# Substitutions in a minibinder against a MarR family protein

The target is a MarR family protein from Chitinibacteraceae.

Target sequence: MNPKHLNEAQELLFYAYRAFTAAPDALLDERGWNRVHHRLLHFINRDPGISVNGLLEKLGVSKQAVHGPLKALVDAGLVQSMADEEDRRVKCLTLTPAGEQLEAALSGPQYALLNEVFDTAGAQAVAGWQTVMRALAASALADVA

Starting binder: NDRRVFTLLVLAFAAYVVTGDAEAALRTLEETWERYRSDDPFVKNHYERFRRVLRRKVAEAAQ

Predicted complex (target, then binder):
Amino acid sequence: MNPKHLNEAQELLFYAYRAFTAAPDALLDERGWNRVHHRLLHFINRDPGISVNGLLEKLGVSKQAVHGPLKALVDAGLVQSMADEEDRRVKCLTLTPAGEQLEAALSGPQYALLNEVFDTAGAQAVAGWQTVMRALAASALADVA
Amino acid sequence: NDRRVFTLLVLAFAAYVVTGDAEAALRTLEETWERYRSDDPFVKNHYERFRRVLRRKVAEAAQ
Repeated sequence: MNPKHLNEAQELLFYAYRAFTAAPDALLDERGWNRVHHRLLHFINRDPGISVNGLLEKLGVSKQAVHGPLKALVDAGLVQSMADEEDRRVKCLTLTPAGEQLEAALSGPQYALLNEVFDTAGAQAVAGWQTVMRALAASALADVA
Repeated sequence: NDRRVFTLLVLAFAAYVVTGDAEAALRTLEETWERYRSDDPFVKNHYERFRRVLRRKVAEAAQ
């Protein structure tokens, strides 16, 4: 692949990220929140009861990076934090009904964008895109160990 | 201007996602666009996408 294609790939990642995050970021900005808050809501929604450490592992970040955002979500009544019955030092997380509504509002526009783009591009293009994205994502997650 | 218009469009679409009421959301979305038009292609493209999705959902509910 020549340098022109690599430059284009780099630019496409930037523009695709802007398009993908613009709608949820508009809603997050109204609350003074950012991508970290949405990521927390997303992963807790996908794995209700996830421990804080399990969440950090999925995000590939330190506890310090999520402490403030997680506290803000709990204080706002969007996330419920409960001590594990067998080890009370372990905190387990679920979304409240309000948290589920906000997560849906943040992700819904992203799903609408992806559905329309995927339908237009077709299954073969989406499969190729997934192959590339999984390779990139695996590199980023492997570096956090 | 453009940032505020964009936020209002997203709020209209988010109302559909939360409530399931595509007709109300479409009405809000189109009223917002009628009052607060934007020359920014990024904002316009999102408006048109949200509108296409909501119109499809309204048509599906009428069946």

However believable they seem, all structures and binding effects described here are computed, not measured.

## Step 1: F42V

Predicted affinity decreases sharply with F42V. In the starting design, which is the first baseline, F42 on the binder's third helix rests against target A19 and A22. The variant cannot be placed reliably, perhaps because valine is too short to cover these small alanines.

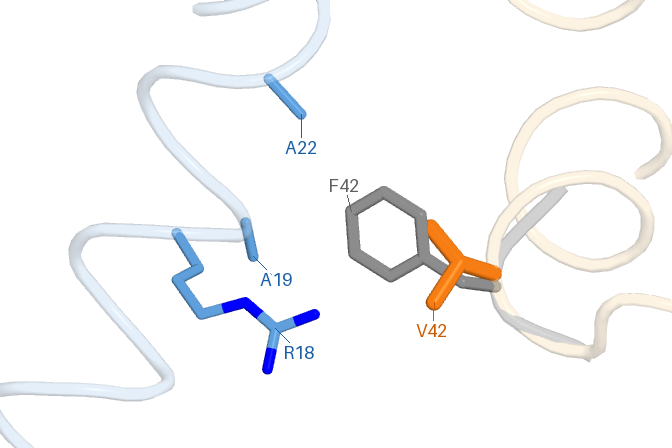
F42V is overlaid on the earlier pose near target R18, A19 and A22, with the old side chain gray, the new one orange and target residues blue. Only one of the repeated predictions is pictured each time, with dashes for its possible hydrogen bonds; the text follows the consensus of the predictions, so the two can differ.

## Step 2: V17I

V17I is predicted to be harmless, but no better, so the baseline stands. On the binder's first helix, V17 meets target A104 and G108, and isoleucine adds A105. Binder F42 also reaches target R18, while binder R49 loses its salt bridge to target E116. These changes may cancel out.

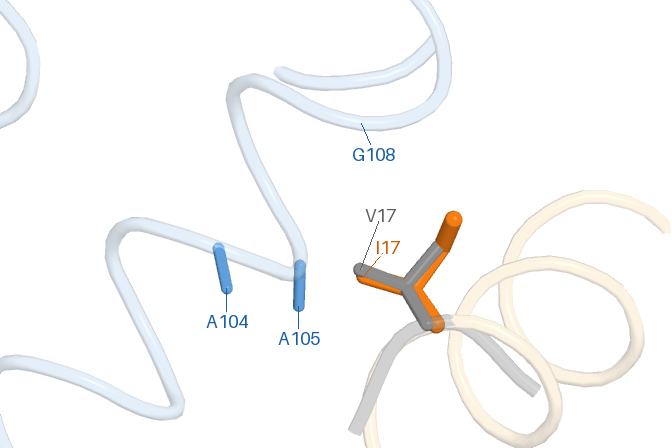
V17I is shown with target A104, A105 and G108.

## Step 3: F13W/F42N

F13W/F42N is far inferior by the score and yields no dependable complex. Binder F13 normally covers target P109 and A112. Tryptophan may crowd that patch, and asparagine puts a polar amide where F42 met alanines; either could be responsible.

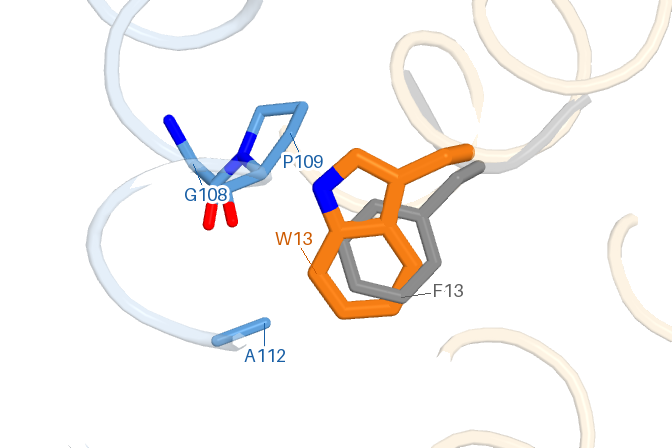
F13W is overlaid on the earlier pose beside target G108, P109 and A112.

## Step 4: R3Y/F13Y

R3Y/F13Y is predicted to be very harmful, leaving the binder's position uncertain. Tyrosine cannot reproduce the salt bridge from binder R3 to target D29, and at position 13 it brings a hydroxyl to a nonpolar patch. The two effects cannot be separated.

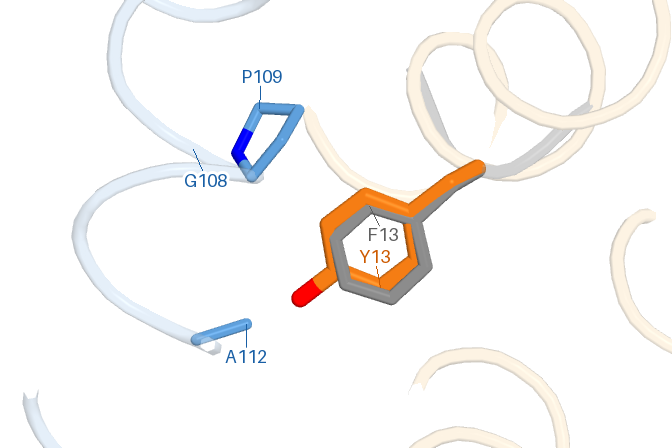
F13Y is overlaid on the earlier pose beside target G108, P109 and A112.

## Step 5: H46F

With H46F, predicted affinity decreases steeply. Binder H46, on the third helix, only grazes target A19, and the variant has no trustworthy docking arrangement. So faint a contact does not explain so large a loss.

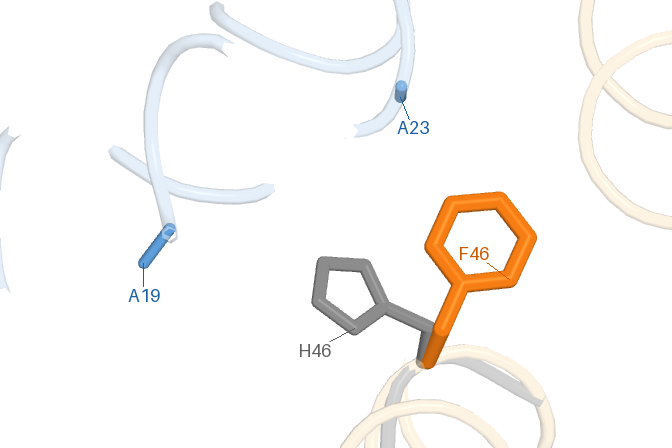
H46F is overlaid on the earlier pose near target A19 and A23.

## Step 6: F6Y

F6Y is inferior by the score. Binder F6, on the first helix, lies across target A22, A23 and A26, whereas the tyrosine variant has no well-defined placement. Alanine side chains offer no hydrogen bonds, so the added hydroxyl may shed water without finding a partner.

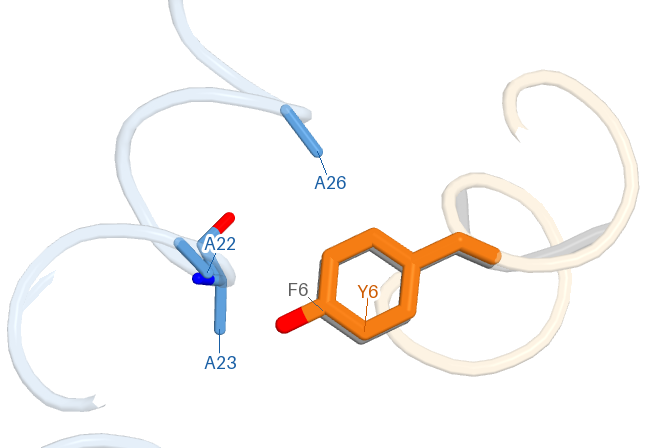
F6Y is shown with target A22, A23 and A26.

## Step 7: R49M

Predicted affinity increases with R49M, which becomes the baseline. On the binder's third helix, R49 touches target L113 and forms a salt bridge with E116. Methionine stays against both and adds A112, while binder R56 now pairs with E116. A flexible nonpolar chain probably suits this spot because neighboring arginines can satisfy the glutamate.

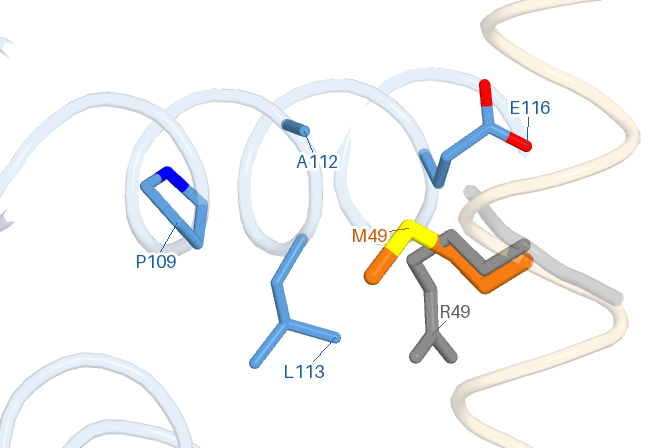
R49M is shown with target P109, A112, L113 and E116.

## Step 8: V10A/F42P

V10A/F42P is predicted to be severely harmful, and no credible complex emerges. Alanine shortens binder V10, which sits against target A23 and L27. Proline removes the binder's ring at 42 and may distort its helix. Neither substitution can be singled out.

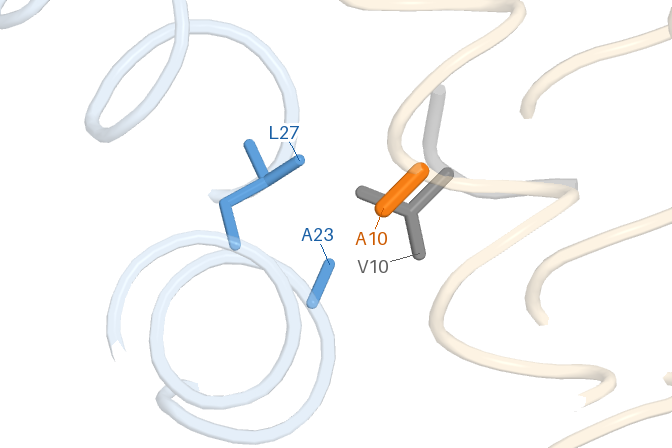
V10A is shown with target A23 and L27.

## Step 9: V10S

V10S alone decreases predicted affinity. Serine keeps valine's contact with target A23 but loses L27, and the salt bridge between binder R3 and target D29 disappears. A small polar side chain seems a poor filler for this hydrophobic site.

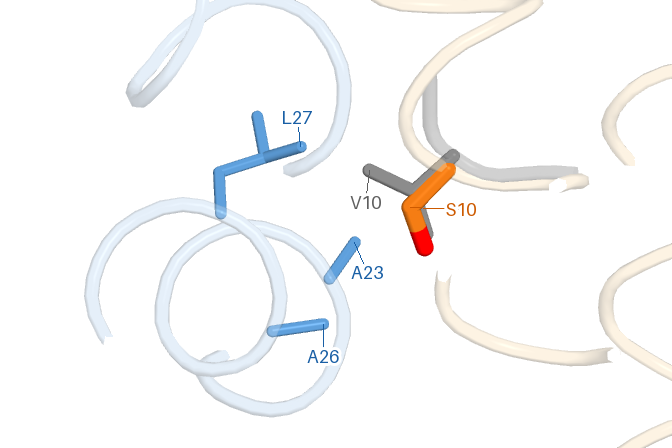
V10S is shown with target A23, A26 and L27.

## Step 10: V10A/M49V

By the score, V10A/M49V is greatly inferior. Binder A10 still touches target A23 and L27, while V49 retains target L113 and E116 but loses A112. Binder H46 moves against target A19 and hydrogen-bonds to its backbone. Shrinking both side chains may loosen the fit despite that new bond, though their shares are unknown.

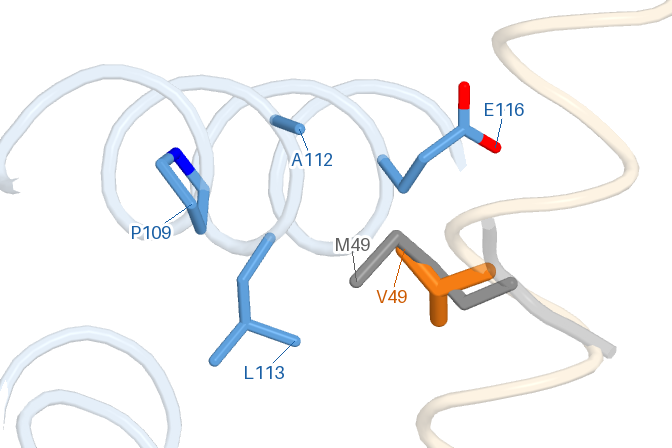
M49V is shown with target P109, A112, L113 and E116.

## Step 11: R3H/R52S

A large decrease in predicted affinity follows R3H/R52S, and the binding arrangement becomes uncertain. Binder R3 pairs with target D29, and binder R52 with target E116. Serine is neutral and histidine usually so, making lost charge pairing a plausible cause at either site.

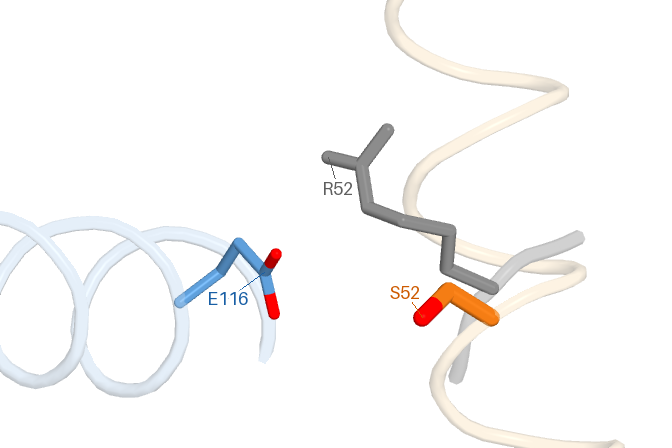
R52S is shown with target E116.

## Step 12: F42Y

F42Y is predicted to be strongly harmful. The binder keeps an aromatic ring at the position facing target A19 and A22, yet cannot be docked convincingly. Aromatic character alone appears insufficient, and the hydroxyl may lack room or a partner.

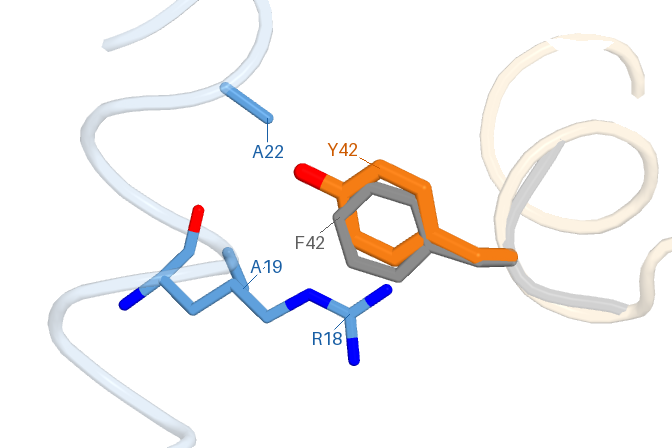
F42Y is overlaid on the earlier pose near target R18, A19 and A22.

## Step 13: V10M

V10M proves far inferior by the score. A longer chain replaces the binder valine lying against target A23 and L27, and no reliable placement remains. Together with serine, this suggests that the site needs a side chain both nonpolar and compact.

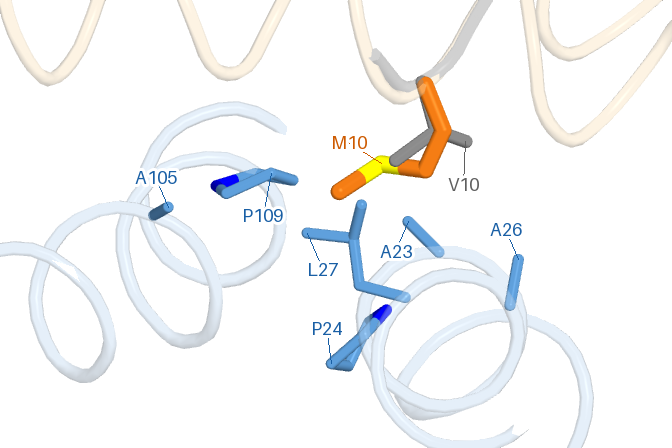
V10M is shown among target residues including A23, L27, A105 and P109.

## Step 14: F42M

Predicted affinity decreases with F42M, though less than with valine or tyrosine here. Methionine loses target A19 and merely brushes A22. The isolated substitutions at binder position 42 all suggest a preference for a broad, flat, wholly nonpolar side chain.

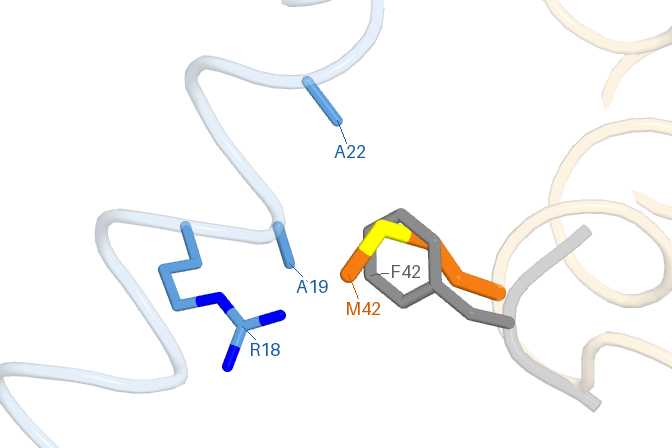
F42M is shown with target R18, A19 and A22.

## Step 15: V17F

V17F is predicted to be helpful and joins R49M in the baseline. The ring keeps target G108 and trades A104 for P109, while binder V18 gains target A105. Glycine leaves room for a ring and proline offers a nonpolar face, which may explain a benefit that isoleucine lacks. The gain comes despite binder F42, M49 and F50 losing target A19, A112 and P109, respectively.

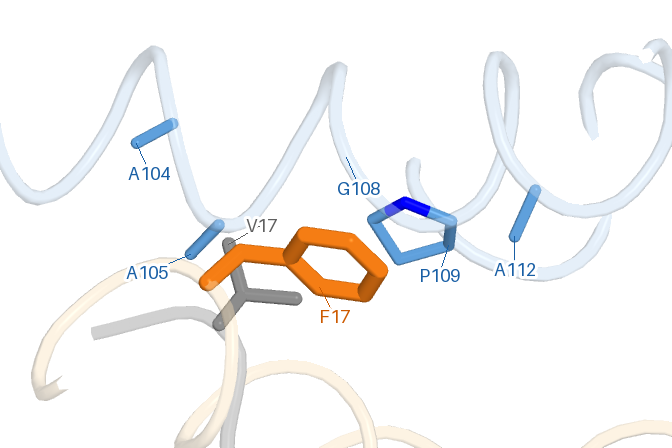
V17F is shown with target A104, A105, G108, P109 and A112.

## Step 16: A14F

A14F brings a major decrease in predicted affinity. Binder A14, on the first helix, sits against target A105, and the phenylalanine variant finds no convincing fit. Two alanines in contact imply closely spaced helices, so a ring probably pushes them apart.

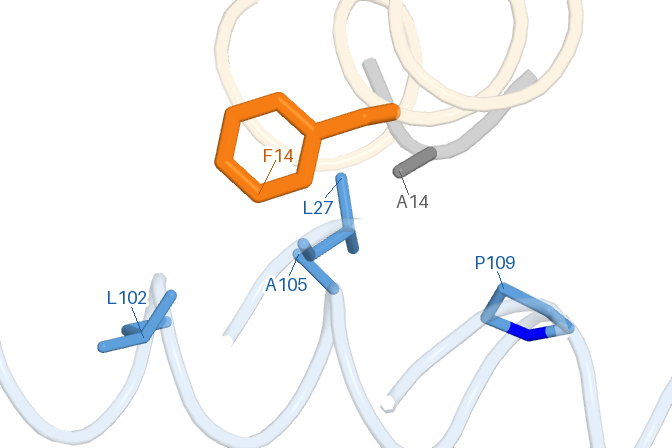
A14F is shown with target L27, L102, A105 and P109.

## Step 17: T7I/V18L

The pair T7I/V18L is much inferior by the score, with no dependable model of the complex. Binder T7 touches target E30, and binder V18 touches target Q101 and A105. Both replacements are larger, and isoleucine removes a hydroxyl near a charge, but the cause remains unresolved.

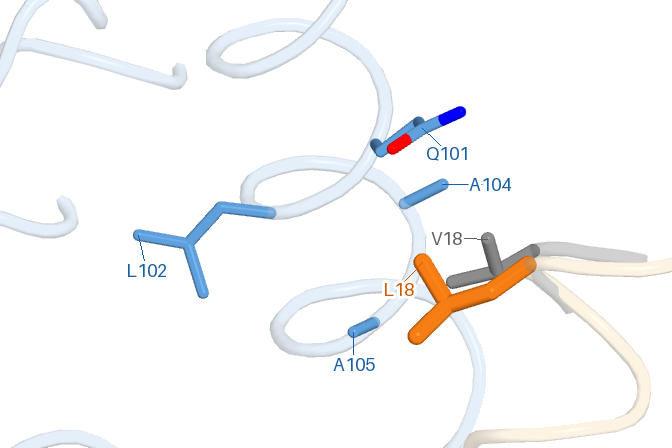
V18L is overlaid on the earlier pose near target Q101, L102, A104 and A105.

## Step 18: L11K/F50Y

Predicted affinity increases with L11K/F50Y, and both substitutions enter the baseline. On the binder's first helix, position 11 exchanges a hydrophobic contact with target L27 for a salt bridge to E30. On the third, F50 has no persistent target contact, and tyrosine just skims target A23. The charge pair is an appealing explanation, but neither substitution is tested alone.

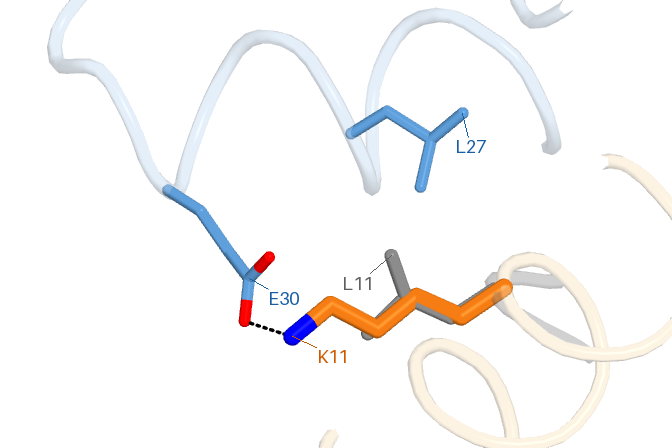
L11K is shown with target L27 and E30.

## Step 19: K11R

K11R is predicted to be harmless, with no real gain, so the baseline keeps lysine. Arginine preserves the salt bridge to target E30, suggesting that either long, positive side chain serves here.

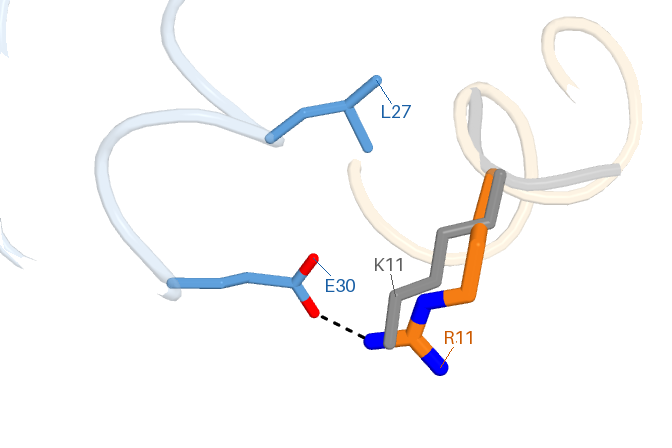
K11R is shown with target L27 and E30.

## The resulting design

The best design carries L11K/V17F/R49M/F50Y. It is far superior to the start by the score, and its interface is predicted with confidence.

Final binder: NDRRVFTLLVKAFAAYFVTGDAEAALRTLEETWERYRSDDPFVKNHYEMYRRVLRRKVAEAAQ

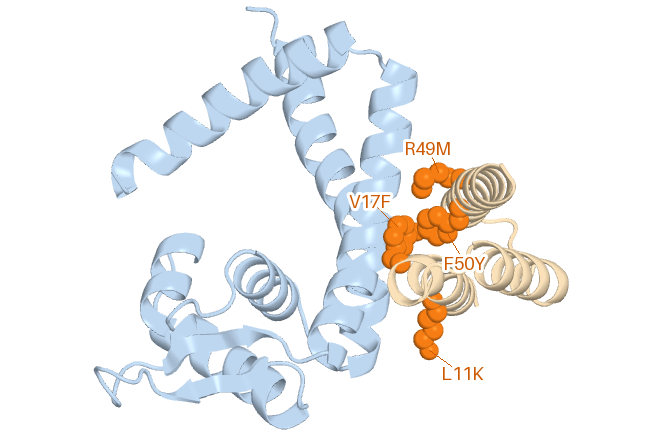
The whole complex shows the target in pale blue, the binder in pale orange and side chains that differ from the start as orange spheres.

## What the predictions favor against this target

The predictions favor a closely fitted nonpolar surface on the binder's first and third helices. Rings suit the target's small residues: binder F6 covers target A22, A23 and A26, and binder F42 meets target A22. Binder F17 lies over target G108 and P109, while binder F13, changed only in paired substitutions, covers target P109 and A112.

Between the rings, compact side chains are preferred, with binder V10 against target A23 and L27, and binder A14 against target A105. Binder T7 and V18 complete that face, although their individual needs are unresolved. At binder position 49, methionine is favored beside target L113 and E116.

Positive charges suit the acidic edges. Lysine or arginine at binder position 11 pairs with target E30, and binder R52 and R56 pair with target E116, which binder V53 also touches. The early bridge from binder R3 to target D29 is absent from the final model, and the value of binder Y50 alone is unknown.

In the binder, the predictions argue against tyrosine at 6 or 42, valine or methionine at 42, serine or methionine at 10, and phenylalanine at 14 or 46. Added bulk looks useful only where the target leaves room, as it appears to beside its G108.